The binder covered the face of a β-sheet, with its neighbouring loops and a nearby helix, on immunity protein 8 of a Nocardia polymorphic toxin system. The surface mixed aromatic and aliphatic side chains with charged ones.

Target sequence: MDSSADFGARMVRYTLFVMVPPTDDDSDGFDSFQFVVTGPLLPRAGESLEFDGPGGFSLSLLVIEVTHWFFDAADESGQPFRLVVEAQPVPTGLADAQKLLDPTALEHWIGQHPTLALAA

Starting minibinder, 70 residues: MRVLRVKPLRRPGSEPVVVRYIGVPKEDAERLRFFVVVDGDKVTAYAKYGGRPIEAVVDEDDNIYFYVND

Backbone model:
């Protein structure tokens, strides 16, 4: 079905997976958050992603790895592939990234950006 | 076989947006890739470790257990 042909406007949809290391001396783990991005191109490892928002908030990321993940067509998910982009916050942006580890804050922030969506 | 555990923080009927890593060493967290697909009541996890597909199971409390063979 061609309802997803909004990519025919030369846009790419991918899942952005952000791994957030701790900043305090609490070393008990990493957390992550994820959301869907619609943008002009699939980013490559080593490139930067910047998501600027109102009030001076900014999510600044470095892309680490890009995965094209293909499934068996018998999968009930409805899509036989997933584009997954792993990124990490740049050091100067770590504190802002950590604020998005709260699901309510993340959902609110995503809602402020027309190119972002919750993962489905 | 080793077992790694994460806890997604999600609302019913949606995919996870935040994930807590439970007792996962840094090196394992860096090698673990996964995502979750929610289709109605069905929740499926897809996972890789060090680039290789691995089994992942989602329990009733939304924990995801990853089974890593060395």
């Amino acid at each position: 079905m061609d309802s997803s042909a909004d990519f025919g406007a030369r846009m790419v949809r991918y899942t952005l997976f952000v791994m957030v290391p701790p900043t305090d001396d609490d070393s008990d783990g990493f957390d992550s958050f994820q959301f869907v991005v619609t943008g002009p191109l699939l980013p490559r490892a080593g490139e930067s992603l910047e998501f600027d928002g109102p009030g001076g908030f900014s999510l600044s990321l470095l892309v680490i790895e890009v995965t094209h993940w293909f499934f068996d067509a018998a999968d009930e998910s409805g899509q036989p592939f997933r584009l997954v982009v792993e990124a990490q916050p740049v050091p100067t942006g770590l504190a802002d990234a950590q604020k998005l580890l709260d699901p309510t804050a993340l959902e609110h922030w995503i809602g402020q950006h027309p190119t972002l969506a919750l993962a489905a | 076989m080793r077992v790694l555990r994460v806890k997604p923080l999600r609302r019913p009927g949606s995919e996870p947006v935040v994930v807590r890593y439970i007792g996962v060493p840094k090196e394992d967290a860096e090698r673990l890739r996964f995502f979750v697909v929610v289709d109605g009541d069905k929740v499926t996890a897809y996972a890789k470790y060090g680039g290789r597909p691995i089994e992942a199971v989602v329990d009733e409390d939304d924990n995801i257990y990853f089974y890593v063979n060395d």

The binder's second strand paired with the backbone of target S32 and Q34, while its third lay across the sheet. All structures came from modelling, and effects on binding were predicted by scoring those structures, not measured. Each trial modified the reference, the best design up to that point.

Trial 1, R20K, was predicted to be tolerated, and the reference stayed unchanged. On the binder's second strand, lysine reproduced arginine's packing and salt bridge with target D31, suggesting that either positive side chain served.

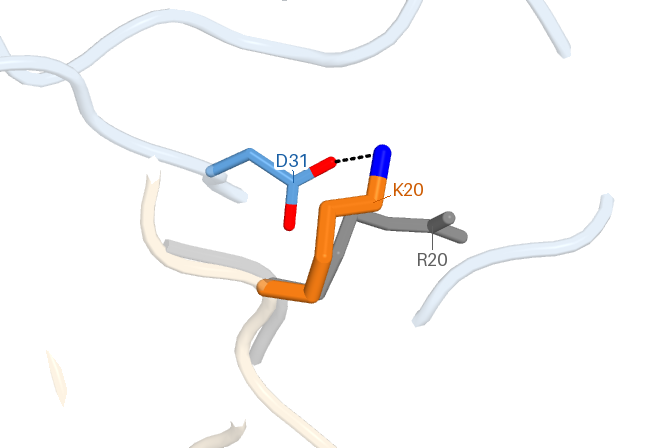
R20K beside target D31, with the old side chain in gray, the new one in orange and the target in blue. Only one of the repeated predictions is pictured each time, with dashes for its possible hydrogen bonds; the text goes by what most predictions agree on, which may be fewer bonds.

Trial 2, V36A+Y46Q, scored far below the reference. Binder V36, on the third strand, had only grazed target R82, whereas Y46, on the fourth, had rested against target F71. The variant could not be placed reliably. Loss of the aromatic contact was a plausible cause, but neither mutation was tested alone.

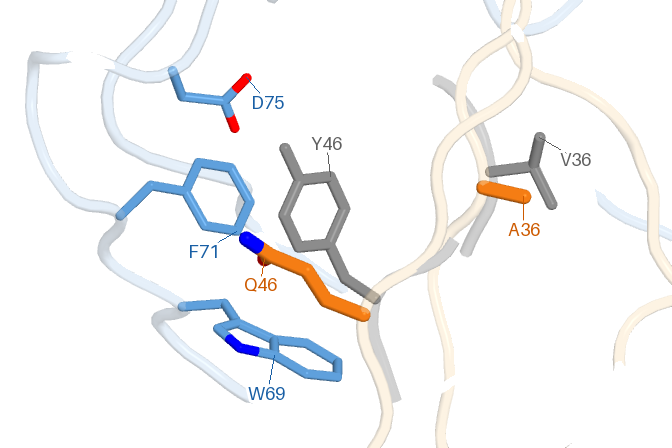
V36A+Y46Q with target W69, F71 and D75.

In trial 3, Y21V+F35N was predicted to be severely damaging. Binder Y21, on the second strand, had lain against target M19, F30, D31 and S32, and binder F35, on the third, had sat among target W69, F71, R82 and V84. No dependable pose remained. Removing both rings probably stripped away much buried surface, though their separate shares were unknown.

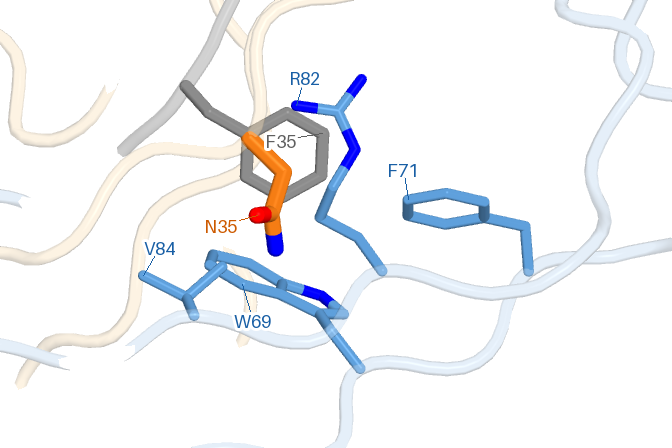
F35N with target W69, F71, R82 and V84.

Trial 4, Y21F, was inferior by the score. Phenylalanine preserved the ring that had met target M19 and F30, yet the binder's placement became uncertain. This implicated the tyrosine hydroxyl, although the starting contacts did not show why: the hydrogen bond to target D31 came from the binder's backbone.

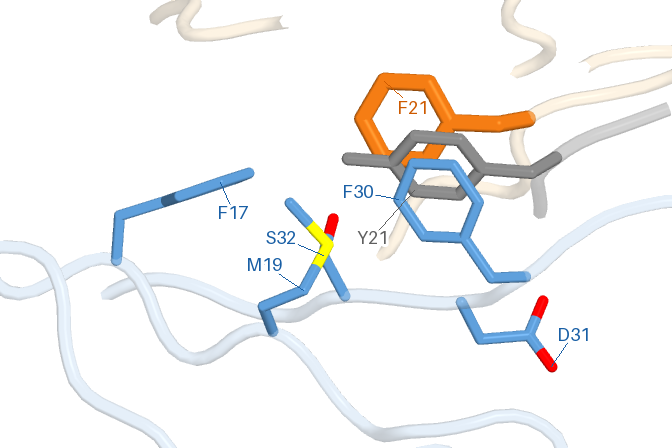
Y21F with target F17, M19, F30, D31 and S32.

Trial 5, R11I+V19F, was predicted to boost binding and became the reference. Binder loop position 11 traded a salt bridge with target E107 for packing against P103, E107 and L118. On the second strand, F19 kept the backbone pairing with target S32 and added contact with F17 and Q34. Binder Y21 also gained a hydrogen bond to target S32. Greater nonpolar burial was a likely benefit, but it could not be assigned to either mutation.

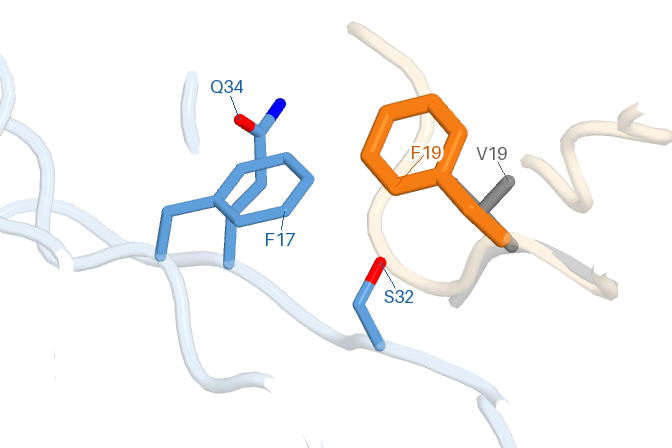
V19F with target F17, S32 and Q34.

With F19R, in trial 6, the design was predicted to bind far more weakly. The ring that had leaned on target F17 and Q34 was gone, and modelling gave no trustworthy complex. A flexible, charged side chain presumably suited this aromatic neighbourhood poorly.

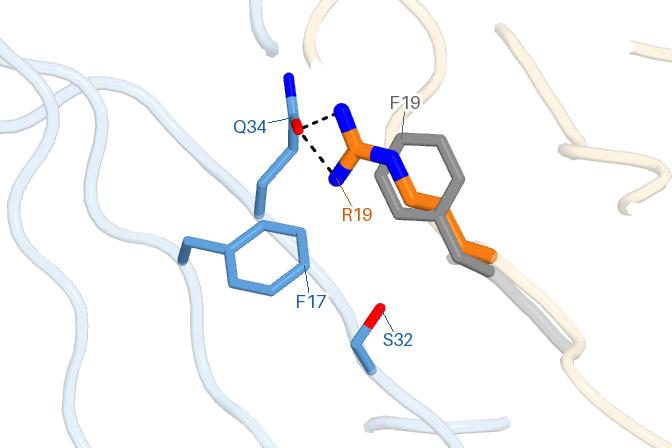
F19R with target F17, S32 and Q34.

Trial 7, E30D+V37S, scored about level with the reference and was not kept. In the binder's helix, E30 had lacked a persistent contact, and D30 only brushed target F30 and Q88. On the third strand, S37 turned a marginal contact with target R82 into a hydrogen bond, and binder R20 gained one to the backbone of target L101. These bonds may have merely repaid the cost of displacing water.

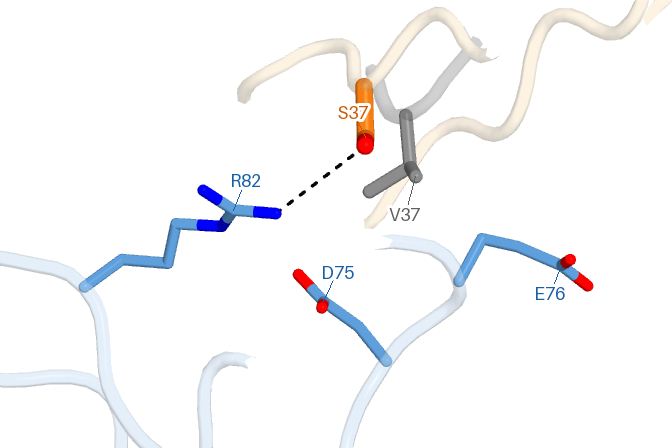
V37S with target D75, E76 and R82.

Trial 8, D39V, was superior by the score and was carried forward. The aspartate on the binder's third strand had made no lasting contact, while valine settled against target E76. Removing a negative charge near the acidic loop of target D75 and E76 may have mattered as much as the packing.

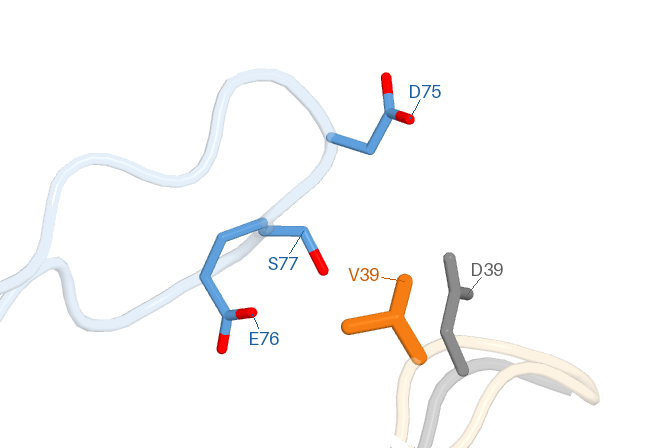
D39V with target D75, E76 and S77.

In trial 9, A29V was predicted to diminish binding sharply. Both side chains reached target F30 from the binder's helix, but contacts shifted elsewhere: binder P16 lost its backbone hydrogen bond to target Q34, and binder V17 moved from target P103 to L118. The branched valine may have been too bulky for a close fit, nudging the whole binder.

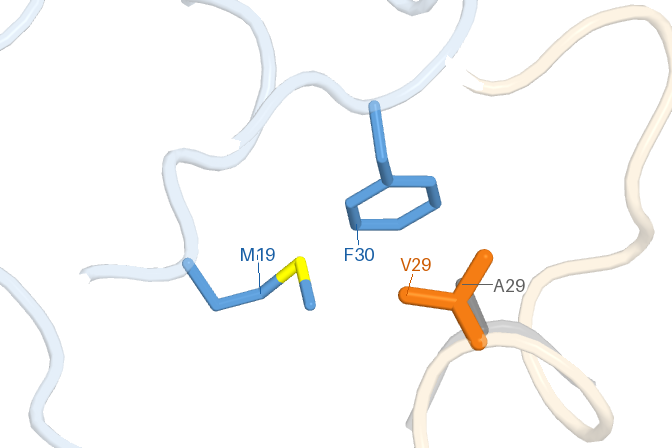
A29V with target M19 and F30.

Trial 10, P16A, was predicted to be advantageous and gave the new reference. This binder loop residue exchanged its backbone hydrogen bond to target Q34 for packing against target F35. Binder E15 gained a salt bridge with target R13, and binder V18 reached target D102 and L106, while some contacts with target L118 to A120 fell away. Releasing proline's constraint perhaps let the loop seat better.

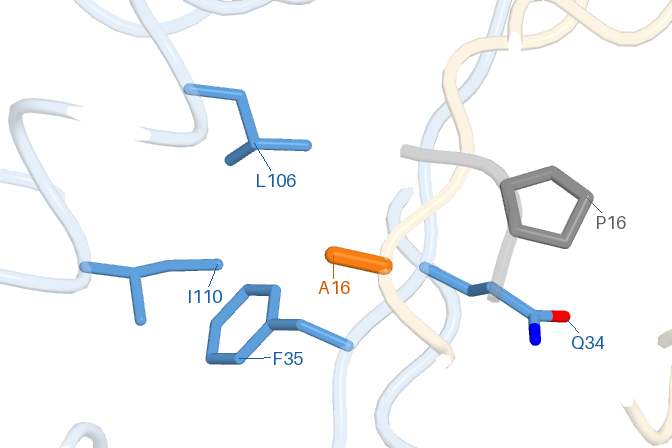
P16A with target Q34, F35, L106 and I110.

L9Y, in trial 11, left the score essentially unchanged and was not adopted. On the binder's first strand, tyrosine touched target P103 just as leucine had. The larger ring found no new partner, and losses nearby, including the salt bridge from binder E15 to target R13, carried no evident net cost.

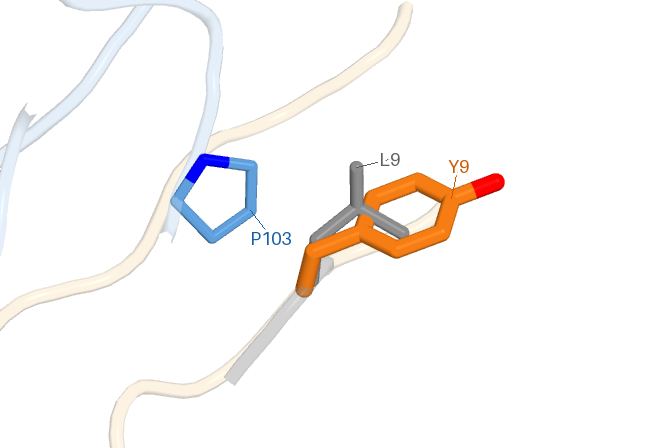
L9Y with target P103.

Trial 12, R33E+F34W, was predicted to be tolerated, without displacing the reference. On the third strand, R33 had formed salt bridges with target E65 and E86, and E33 put a like charge beside them. W34 met target F17 as phenylalanine had. Binder Y21 gained contact with target M19, but binder F35 lost target F71, and binder K48 lost its bridge to target E65. The contacts did not explain why the pair was neutral.

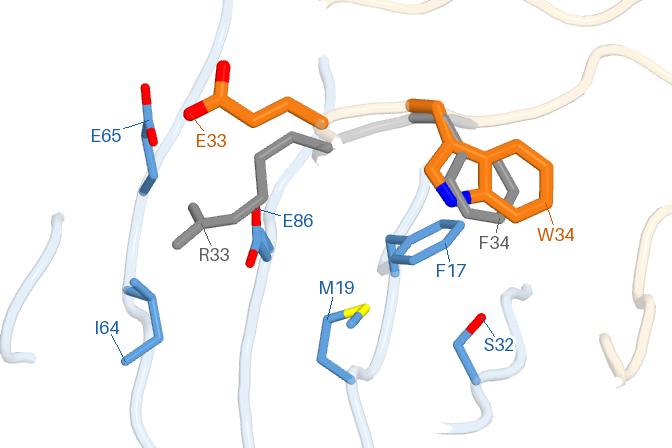
R33E+F34W with target F17, M19, E65 and E86.

Trial 13, P25A, scored on a par with the reference, which was retained. The proline sat in a binder loop without a regular partner, and alanine only skimmed target D28, consistent with a peripheral position. Binder I11 lost contact with target E107 to no apparent effect.

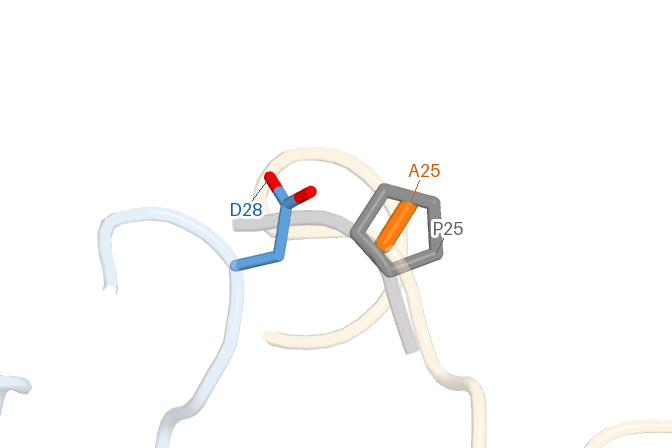
P25A with target D28.

In trial 14, V36Y scored below the reference. Binder V36 had by then acquired a backbone hydrogen bond to target Q34, which tyrosine reduced to a glancing contact. Salt bridges from binder K42 to target E76 and from binder K48 to target E65 also disappeared. The large ring probably disturbed how the third strand sat.

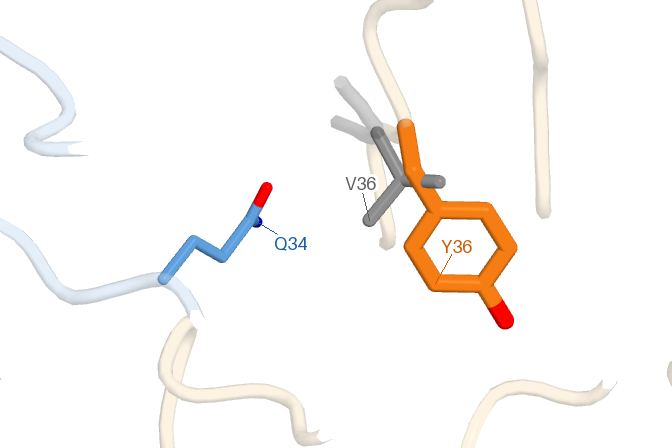
V36Y with target Q34.

Trial 15, V37H, was predicted to be damaging. Valine had fitted against target S77 and R82. Histidine hydrogen-bonded to R82 and still packed there, but gave up S77, and binder K42 lost its hold on target E76. Since the serine variant had also bonded to R82 without a net penalty, histidine's bulk seemed the likelier problem.

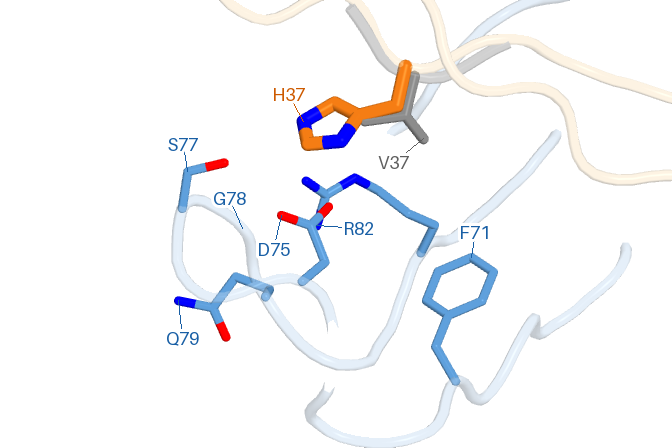
V37H with target F71, D75, S77 and R82.

F19M, in trial 16, was far inferior by the score. Binder F19 had nestled among target F17, S32, F33 and Q34, and with methionine no convincing pose emerged. Together with the arginine result, this suggested that long, flexible side chains fitted poorly here even when nonpolar, whereas a compact valine or a rigid ring could be accommodated.

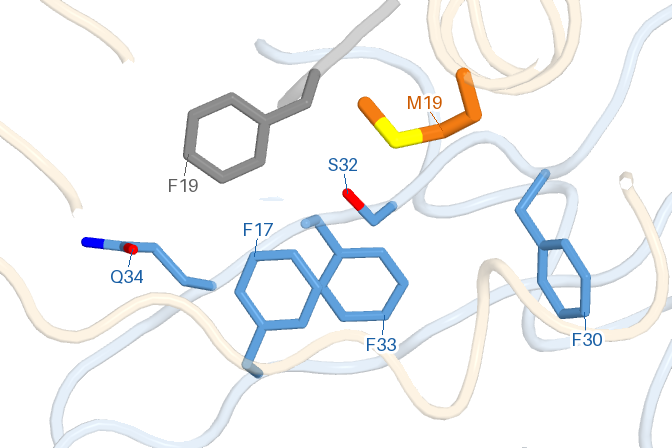
F19M with target F17, F30, S32, F33 and Q34.

The best design overall was the one from trial 10, carrying R11I+P16A+V19F+D39V. It scored far above the start, and its interface was predicted with confidence, although V39 no longer showed a steady target contact.

Final sequence: MRVLRVKPLRIPGSEAVVFRYIGVPKEDAERLRFFVVVVGDKVTAYAKYGGRPIEAVVDEDDNIYFYVND

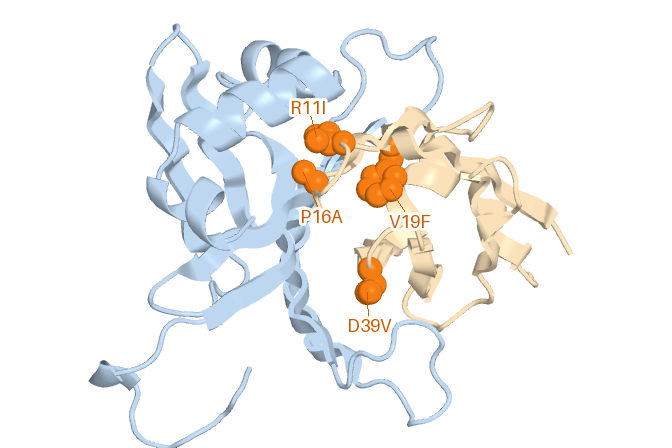
The final complex, with the target in pale blue, the binder in pale orange and the side chains of R11I+P16A+V19F+D39V as orange spheres.

For this target, the predictions favored a binder strand paired with target S32 and Q34 and surrounded by aromatic packing. That meant phenylalanine at binder 19 against target F17, and tyrosine, hydroxyl included, at 21 beside target F30 and S32. Binder F35 and Y46 covered target W69 and F71, though each was changed only alongside another mutation.

Small side chains were favored where the fit appeared close: alanine at binder 16 and 29, and valine at 36 and 37. Valine was preferred to aspartate at 39, near the target's acidic loop, and isoleucine at 11 met the target's helix as part of a favorable pair. Added hydrogen bonds and salt bridges were less reliable guides than shape. The predictions argued against long, flexible residues at 19, extra bulk at 29, 36 or 37, and stripping aromatic rings from the interface.